The target is the cell division protein DivIVA from Brevibacillus, possibly a single domain of it. Its binding site lies on helices that present aromatic and aliphatic side chains among charged ones.

Target sequence: MSKKYFTPEEANELLPYVRAELSFMQEAKRTFYKLYQQREEVKKLLPVDESELFAVECRLEFMELEAKARITRLLEKGVQVKDVDIGLFDFPAMINGEEVLLCWREGESEITHYHGLHEGFQGRKKLE

Starting nanobody binder: QVQLVESGGGLVQAGGSLRLSCTASGRSISDFNMAWFRQAPGKERDRVSAITDVFGVKWYHDSVKGRFTISRDNAKNTVYLQMNSLKPEDTAVYYCAAAWLYFSDSESDYKYWGQGTQVTVSS

Predicted starting complex, target first:
């Protein structure tokens, strides 16, 4: 798999796609959490409703598989998913010959920050 | 191949706290559902806590709910188990484990295991 390096312009062009995927993942997470709790409740029943348990487990599996497929597609485009809850995404880039990560957080109108490979969100710096 | 290495075990007095760490190498923990198991002497190995891969949903055995917290840091490739209000009954070898399936309740569904770390809680 060849590594993609973004310019800020390339990364910003991809933001509408990234925003749509983030929205999907956040909604899927809420639904998944509810179904996971439903599975735990069904397992506590005596006797266990095996038909209901199977149905819930199938739904959970399909949701996880779909989410993994979408995350894989983002990775194939070069996008790193860092945190779905706060909407944090990184885009590999080269600045002055050094590998860095362009950083976008949900709510920011465009990419304006970057950080080193080991620094994360708290260590990010503004683009000039 | 994935290697899991636990740390942070030790001797602690009842009511105390420990934080266990499980660091993976070879692959990212973001590929797996992660769990902590424990095995007391003469007992079967039981799942204590788990965290799902994609959505990060946490599960706790009733015996530790409210006292233990599982978390993960994908950047450090590490899963944690924060254990508070420890009791002598929590004395066991604690194992970190990884699985592909998200609703696995059985230890046989976990493919990768650490060597374990001893936790001893004295009264």
């Amino acid at each position: 798999m060849s590594k993609k390096y973004f310019t800020p312009e390339e990364a910003n062009e991809l933001l509408p796609y990234v925003r749509a995927e983030l929205s999907f993942m956040q909604e899927a997470k809420r639904t998944f959490y509810k179904l996971y709790q439903q599975r735990e409740e069904v397992k506590k029943l005596l006797p266990v409703d095996e038909s209901e348990l199977f149905a819930v487990e199938c739904r959970l599996e399909f949701m996880e598989l779909e989410a993994k497929a979408r995350i894989t597609r983002l990775l194939e485009k070069g996008v790193q998913v860092k945190d779905v809850d706060i909407g944090l995404f990184d885009f590999p880039a080269m600045i002055n010959g050094e590998e860095v990560l362009l950083c976008w957080r949900e709510g920011e109108s465009e990419i304006t920050h970057y950080h080193g490979l080991h620094e994360g969100f708290q260590g990010r710096k503004k683009l000039e | 191949q994935v290697q899991l290495v636990e740390s942070g075990g030790g001797l602690v007095q009842a009511g105390g706290s420990l934080r266990l760490s499980c660091t993976a190498s070879g692959r990212s923990i973001s590929d797996f559902n992660m769990a902590w198991f424990r095995q007391a002497p003469g007992k079967e190995r039981d799942r204590v806590s788990a965290i799902t891969d994609v959505f990060g949903v946490k599960w706790y055995h009733d015996s530790v709910k409210g006292r233990f917290t599982i978390s993960r840091d994908n950047a450090k490739n590490t899963v944690y188990l924060q254990m508070n209000s420890l009791k002598p009954e929590d004395t066991a070898v604690y194992y970190c484990a990884a699985a592909w399936l998200y609703f696995s309740d059985s230890e046989s569904d976990y493919k990768y295991w650490g060597q374990g770390t001893q936790v001893t809680v004295s009264s």

Every structure here, and every gain, loss or tie, is estimated by computation rather than measured. Each variant edits the current lead, initially the starting nanobody.

Q: Binder Thr52 touches target Phe32 and Tyr36, binder Phe55 lies among target Ala28, Phe32, Met63 and Ala67, and binder Asp105 forms salt bridges with target Arg39 and Lys43. Binder Tyr102 has no stable partner. What follows from p.Thr52Phe, p.Phe55Trp, p.Tyr102Trp and p.Asp105Glu?

A: The variant is predicted to bind far worse, and cannot be placed reliably. Every edit enlarges a side chain, so crowding is plausible, but none can be singled out.

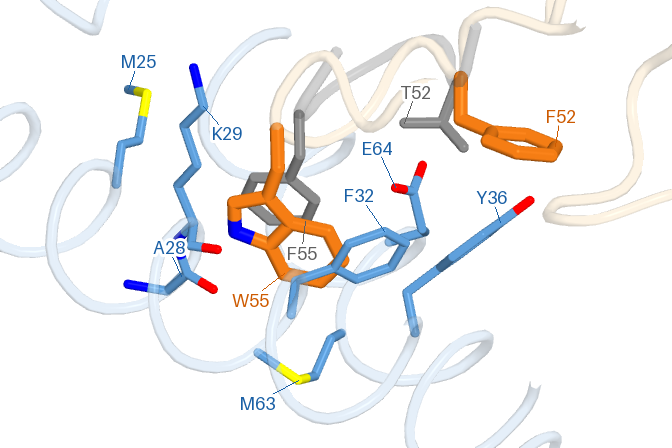
Edits p.Phe55Trp and p.Thr52Phe are overlaid on the earlier pose near target Phe32 and Tyr36, with old side chains gray, new ones orange and target residues blue. Throughout, dashed lines are the polar contacts of just the one model drawn; the discussion ignores those that don't recur across predictions.

Q: Binder Phe55 shares target Phe32 with binder Val57, which also meets target Tyr33 and Tyr36. How do p.Phe55Glu and p.Val57Ser fare?

A: The calculation strongly disfavors them and finds no dependable pose. Putting a charge where the phenyl ring meets hydrophobic surface is probably costly, though serine may contribute.

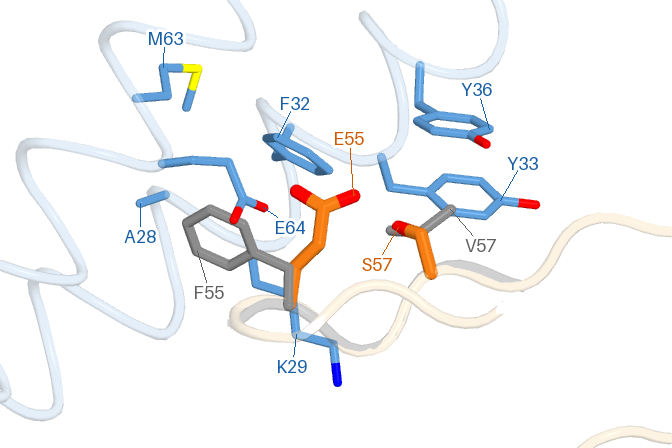
Edits p.Phe55Glu and p.Val57Ser are overlaid on the earlier pose near target Phe32 and Tyr33.

Q: Binder Asp53 forms a salt bridge with target Lys68, while binder Leu101 has no consistent contact. What about p.Asp53Ala and p.Leu101Ser?

A: This is a better predicted binder and becomes the current lead. Binder Ala53 only grazes target Glu64, and the serine finds no regular partner, so the contacts leave the gain unexplained.

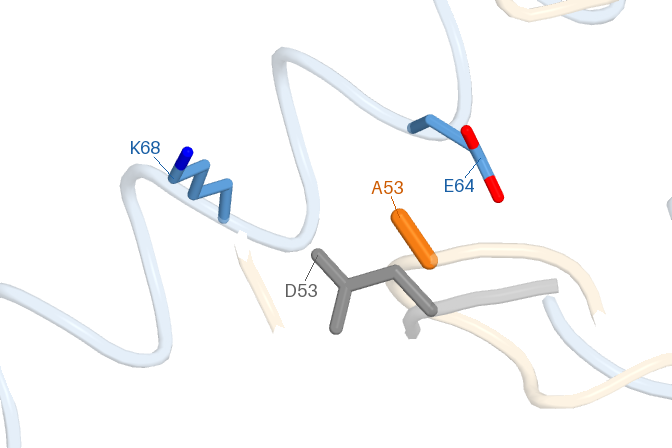
Edit p.Asp53Ala appears with target Glu64 and Lys68.

Q: Binder Ala53 grazes target Glu64, and binder Phe103 rests against target Arg39, Glu57, Leu60 and Glu61. What do p.Ala53Pro and p.Phe103Lys do?

A: The variant is predicted to bind better, and both edits carry forward. Proline sits against target Glu64, lysine retains target Arg39 and Glu57, and binder Tyr102 gains a hydrogen bond to the target's Glu57 backbone. Proline may steady its loop, or lysine may suit the nearby acids.

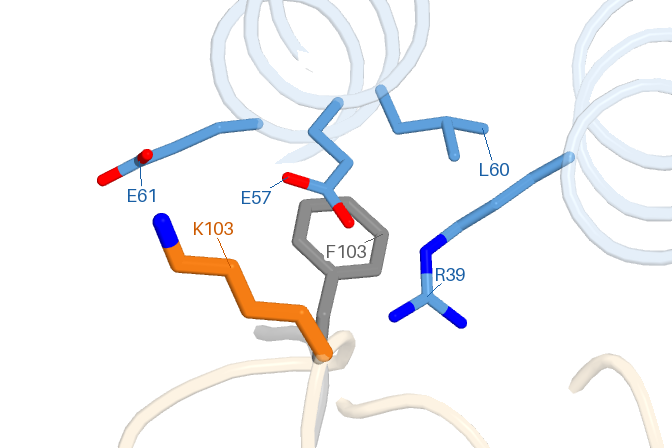
Edit p.Phe103Lys is drawn among target Arg39, Glu57, Leu60 and Glu61.

Q: Binder Phe55 and Val57 cover the surface around target Phe32. How does it respond to p.Phe55Tyr and p.Val57Ala?

A: Predicted binding is about the same, so the current lead stays. Both replacements lie against the same neighbors as before, suggesting that a similar ring and a smaller nonpolar group suffice together.

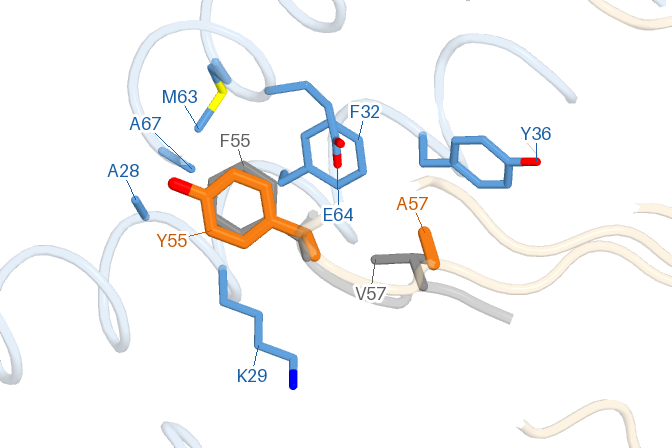
Edits p.Phe55Tyr and p.Val57Ala appear near target Ala28, Phe32 and Tyr36.

Q: Binder Val54 contacts target Glu64 and Ala67, and binder Val57 contacts target Phe32, Tyr33 and Tyr36. What comes of p.Val54Ile and p.Val57Ile?

A: The calculation has no clear preference, and neither edit is kept. Binder Ile54 trades target Ala67 for Lys68, while binder Ile57 adds target Lys29. Gains and losses across the interface may cancel.

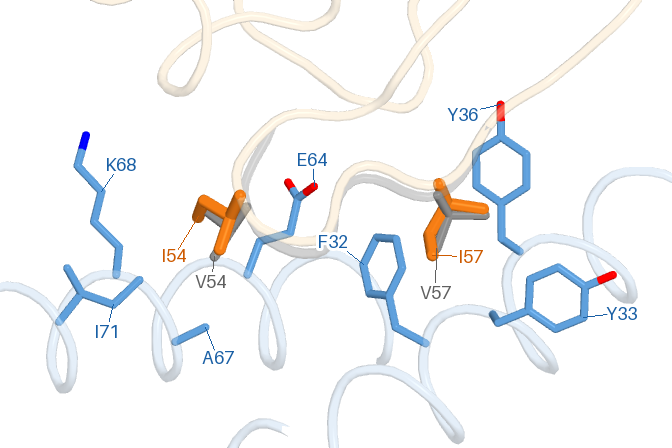
Edits p.Val57Ile and p.Val54Ile are shown with target Phe32, Tyr33, Glu64 and Lys68.

Q: Binder Asp31 pairs with target Lys68, binder Pro53 touches target Glu64, and binder Val57 lies on the aromatic patch around target Phe32. What happens with p.Asp31Tyr, p.Pro53Ala and p.Val57Ile?

A: Favored by the calculation, this variant becomes the current lead. Binder Tyr31 lies against target Lys68 and Ile71 and hydrogen-bonds to target Thr72. Alanine makes only light contact, and isoleucine reaches target Lys29. Wider coverage of the helices may explain the joint gain.

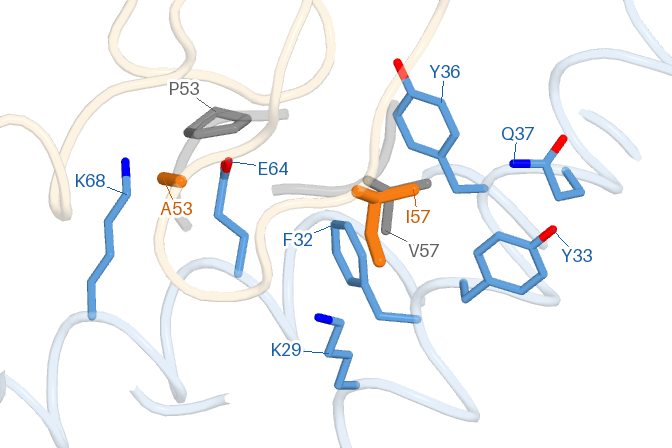
Edits p.Val57Ile and p.Pro53Ala appear with target Lys29, Phe32, Glu64 and Lys68.

Q: Binder Trp100 leans on target Lys68, while binder Tyr102 spans target Arg39, Glu57, Leu60, Glu61 and Glu64. How do p.Trp100Glu and p.Tyr102Val compare?

A: They leave predicted binding essentially level and are not adopted. Valine touches target Tyr36 and Leu60. The binder's backbone hydrogen bonds to target Lys68 and Glu64 survive, perhaps making the rings dispensable.

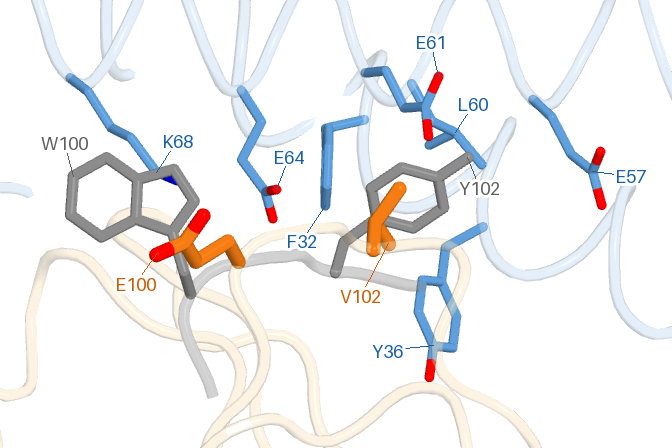
Edits p.Tyr102Val and p.Trp100Glu are drawn near target Tyr36, Leu60 and Lys68.

Q: Binder Ile57 covers target Lys29 and the aromatic patch, and binder Tyr102 hydrogen-bonds to the target's Glu57 backbone. What is the effect of p.Ile57Asn and p.Tyr102Leu?

A: The result is a poorer predicted binder and is set aside. Asparagine loses target Lys29, leucine loses target Arg39 and Glu57, and binder Trp59 no longer nestles against target Tyr36 and Glu40. A polar amide may suit the aromatic patch badly, though its effect is not isolated.

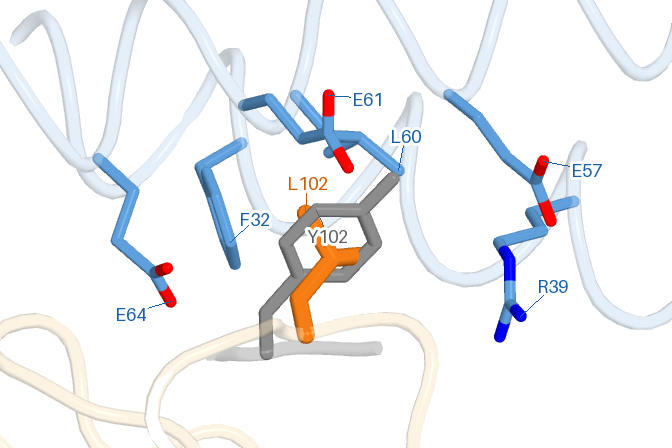
Edit p.Tyr102Leu appears among target Arg39, Glu57, Leu60 and Glu64.

Q: Binder Val54 touches target Ala67, Lys68 and Ile71, binder Tyr102 lies around target Leu60, and binder Asp105 bridges target Arg39 and Lys43 near Glu40. Binder Glu107 lacks a lasting contact. What about p.Val54Ile, p.Tyr102Val, p.Asp105Ile and p.Glu107Pro?

A: The combination is predicted to bind better and becomes the current lead. Binder Ile54 keeps the same neighbors, while binder Val102 reaches target Phe32 and Tyr36 and adds a backbone hydrogen bond to target Arg39. Binder Ile105 merely brushes target Lys43, and proline has no stable partner. Improved nonpolar fit and less repulsion from target Glu40 may outweigh the lost salt bridges.

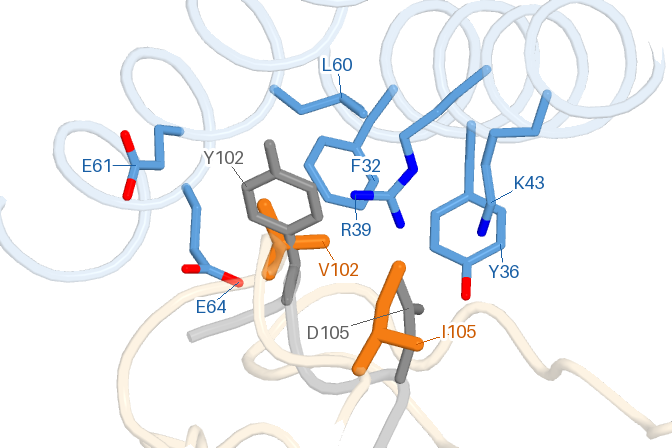
Edits p.Tyr102Val and p.Asp105Ile are shown with target Phe32, Tyr36, Arg39 and Lys43.

Q: Binder Ile54 reaches target Ile71, and binder Trp59 rests on target Tyr36 and Glu40, hydrogen-bonding to the latter. Where do p.Ile54Val and p.Trp59Asn take the design?

A: The calculation disfavors the pair, so the current lead stands. Valine loses target Ile71, while asparagine keeps the hydrogen bond but otherwise loses close contact with target Glu40. The smaller side chains probably bury less surface.

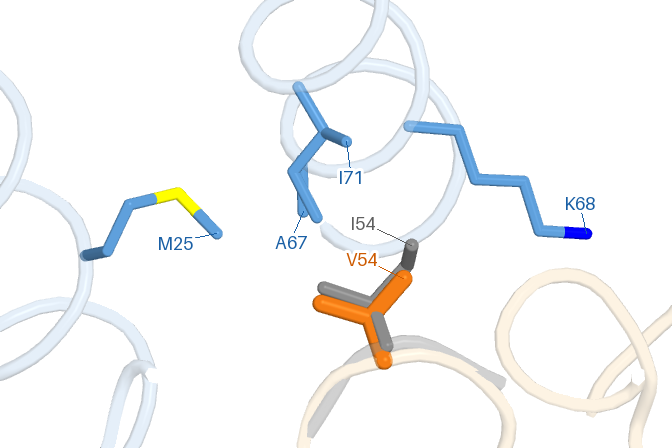
Edit p.Ile54Val appears beside target Ala67, Lys68 and Ile71.

Q: Binder Thr52 meets target Phe32 and Tyr36, binder Phe55 now extends to target Met25, and binder Ser101 hydrogen-bonds to target Glu61. What results from p.Thr52Leu, p.Phe55Tyr and p.Ser101Tyr?

A: This variant is predicted to bind much worse and is dropped. Leucine keeps threonine's neighbors, but the target Met25 contact disappears, as do hydrogen bonds to target Lys29 and Glu61. Since binder Tyr55 is tolerated in an earlier variant, bulk at binder position 52 or 101 is a reasonable suspect.

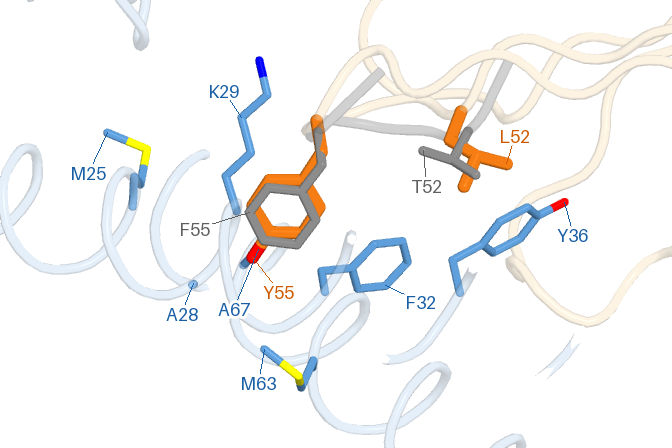
Edits p.Phe55Tyr and p.Thr52Leu are drawn with target Met25, Phe32 and Tyr36.

Q: Binder Thr52 sits against target Phe32 and Tyr36, and binder Ile105 brushes target Lys43. How do p.Thr52Ala and p.Ile105Gln fare?

A: The calculation gives roughly a tie, and the current lead remains. Alanine only skims target Phe32, while glutamine hydrogen-bonds to target Lys43 and Glu57, possibly compensating.

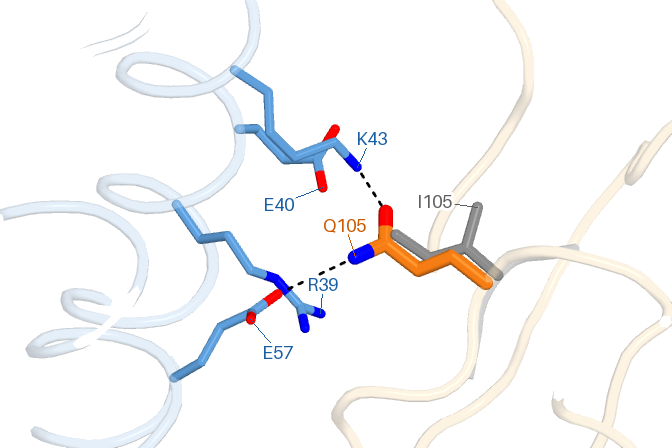
Edit p.Ile105Gln appears near target Lys43 and Glu57.

Q: With binder Ser101 bonded to target Glu61 and binder Ile105 skimming target Lys43, what do p.Ser101Asn and p.Ile105Asp bring?

A: Predicted binding hardly moves, and neither carries forward. Aspartate restores the salt bridges to target Arg39 and Lys43, but its closeness to target Glu40 and the loss of serine's hydrogen bond may offset them.

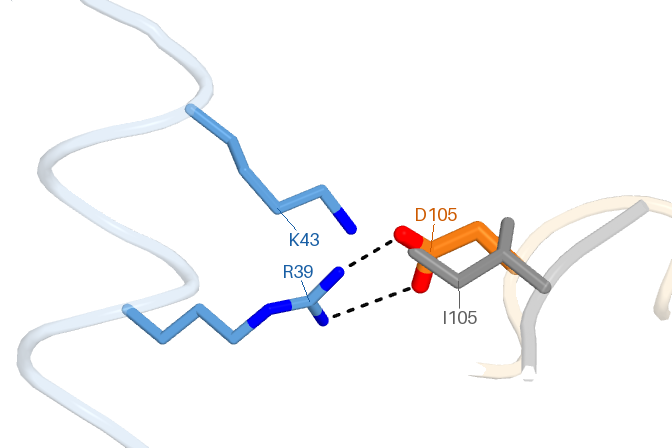
Edit p.Ile105Asp is shown with target Arg39 and Lys43.

Q: Binder Tyr31 touches target Lys68 and Leu75 and hydrogen-bonds to target Thr72, as binder Ser101 does to target Glu61. What follows from p.Tyr31Phe and p.Ser101Asp?

A: The variant is a comparable predicted binder, leaving the current lead in place. Both bonds vanish and aspartate faces a like charge, but phenylalanine adds target Ile71. The ring may matter more than its hydroxyl.

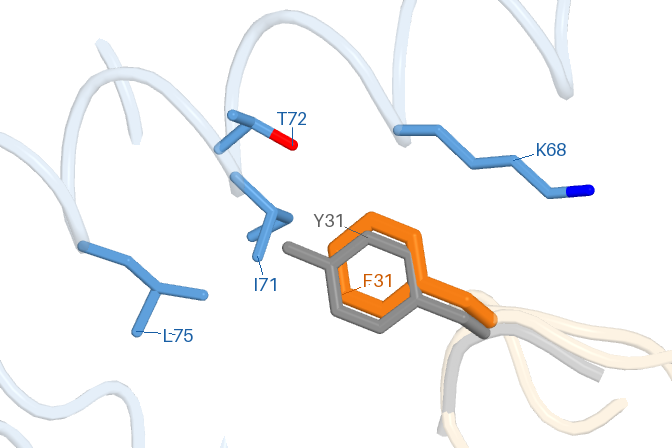
Edit p.Tyr31Phe appears among target Lys68, Ile71, Thr72 and Leu75.

The best design overall has a confidently modelled interface and is predicted to bind far better than the start. It carries p.Asp31Tyr, p.Asp53Ala, p.Val54Ile, p.Val57Ile, p.Leu101Ser, p.Tyr102Val, p.Phe103Lys, p.Asp105Ile and p.Glu107Pro.

Final sequence: QVQLVESGGGLVQAGGSLRLSCTASGRSISYFNMAWFRQAPGKERDRVSAITAIFGIKWYHDSVKGRFTISRDNAKNTVYLQMNSLKPEDTAVYYCAAAWSVKSISPSDYKYWGQGTQVTVSS

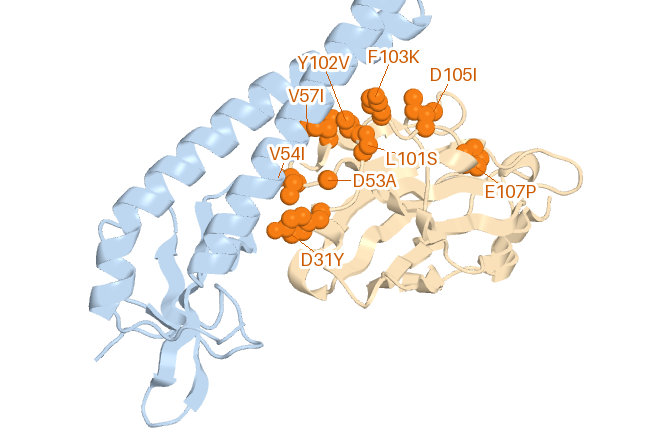
The final complex shows the target in pale blue and the binder in pale orange, with side chains that differ from the start as orange spheres.

Because the edits come in groups, preferences at single positions are inferences. The predictions favor broad nonpolar coverage of these helices. In the binder's CDR2 loop, that means Phe55 and a nonpolar residue at 57 around target Phe32, an aliphatic residue at 54 beside target Ala67, and binder Trp59 against target Tyr36 and Glu40. They also favor an aromatic ring at binder position 31 near target Lys68, backbone hydrogen bonds from binder positions 100 and 102, and binder Lys103 near target Glu57 and Glu61.

Salt bridges from binder positions 31, 53 and 105 appear dispensable. The combinations to avoid, according to the predictions, put more bulk at binder position 52, a large ring at 101, charge or tryptophan at 55, or small polar side chains at 57 or 59.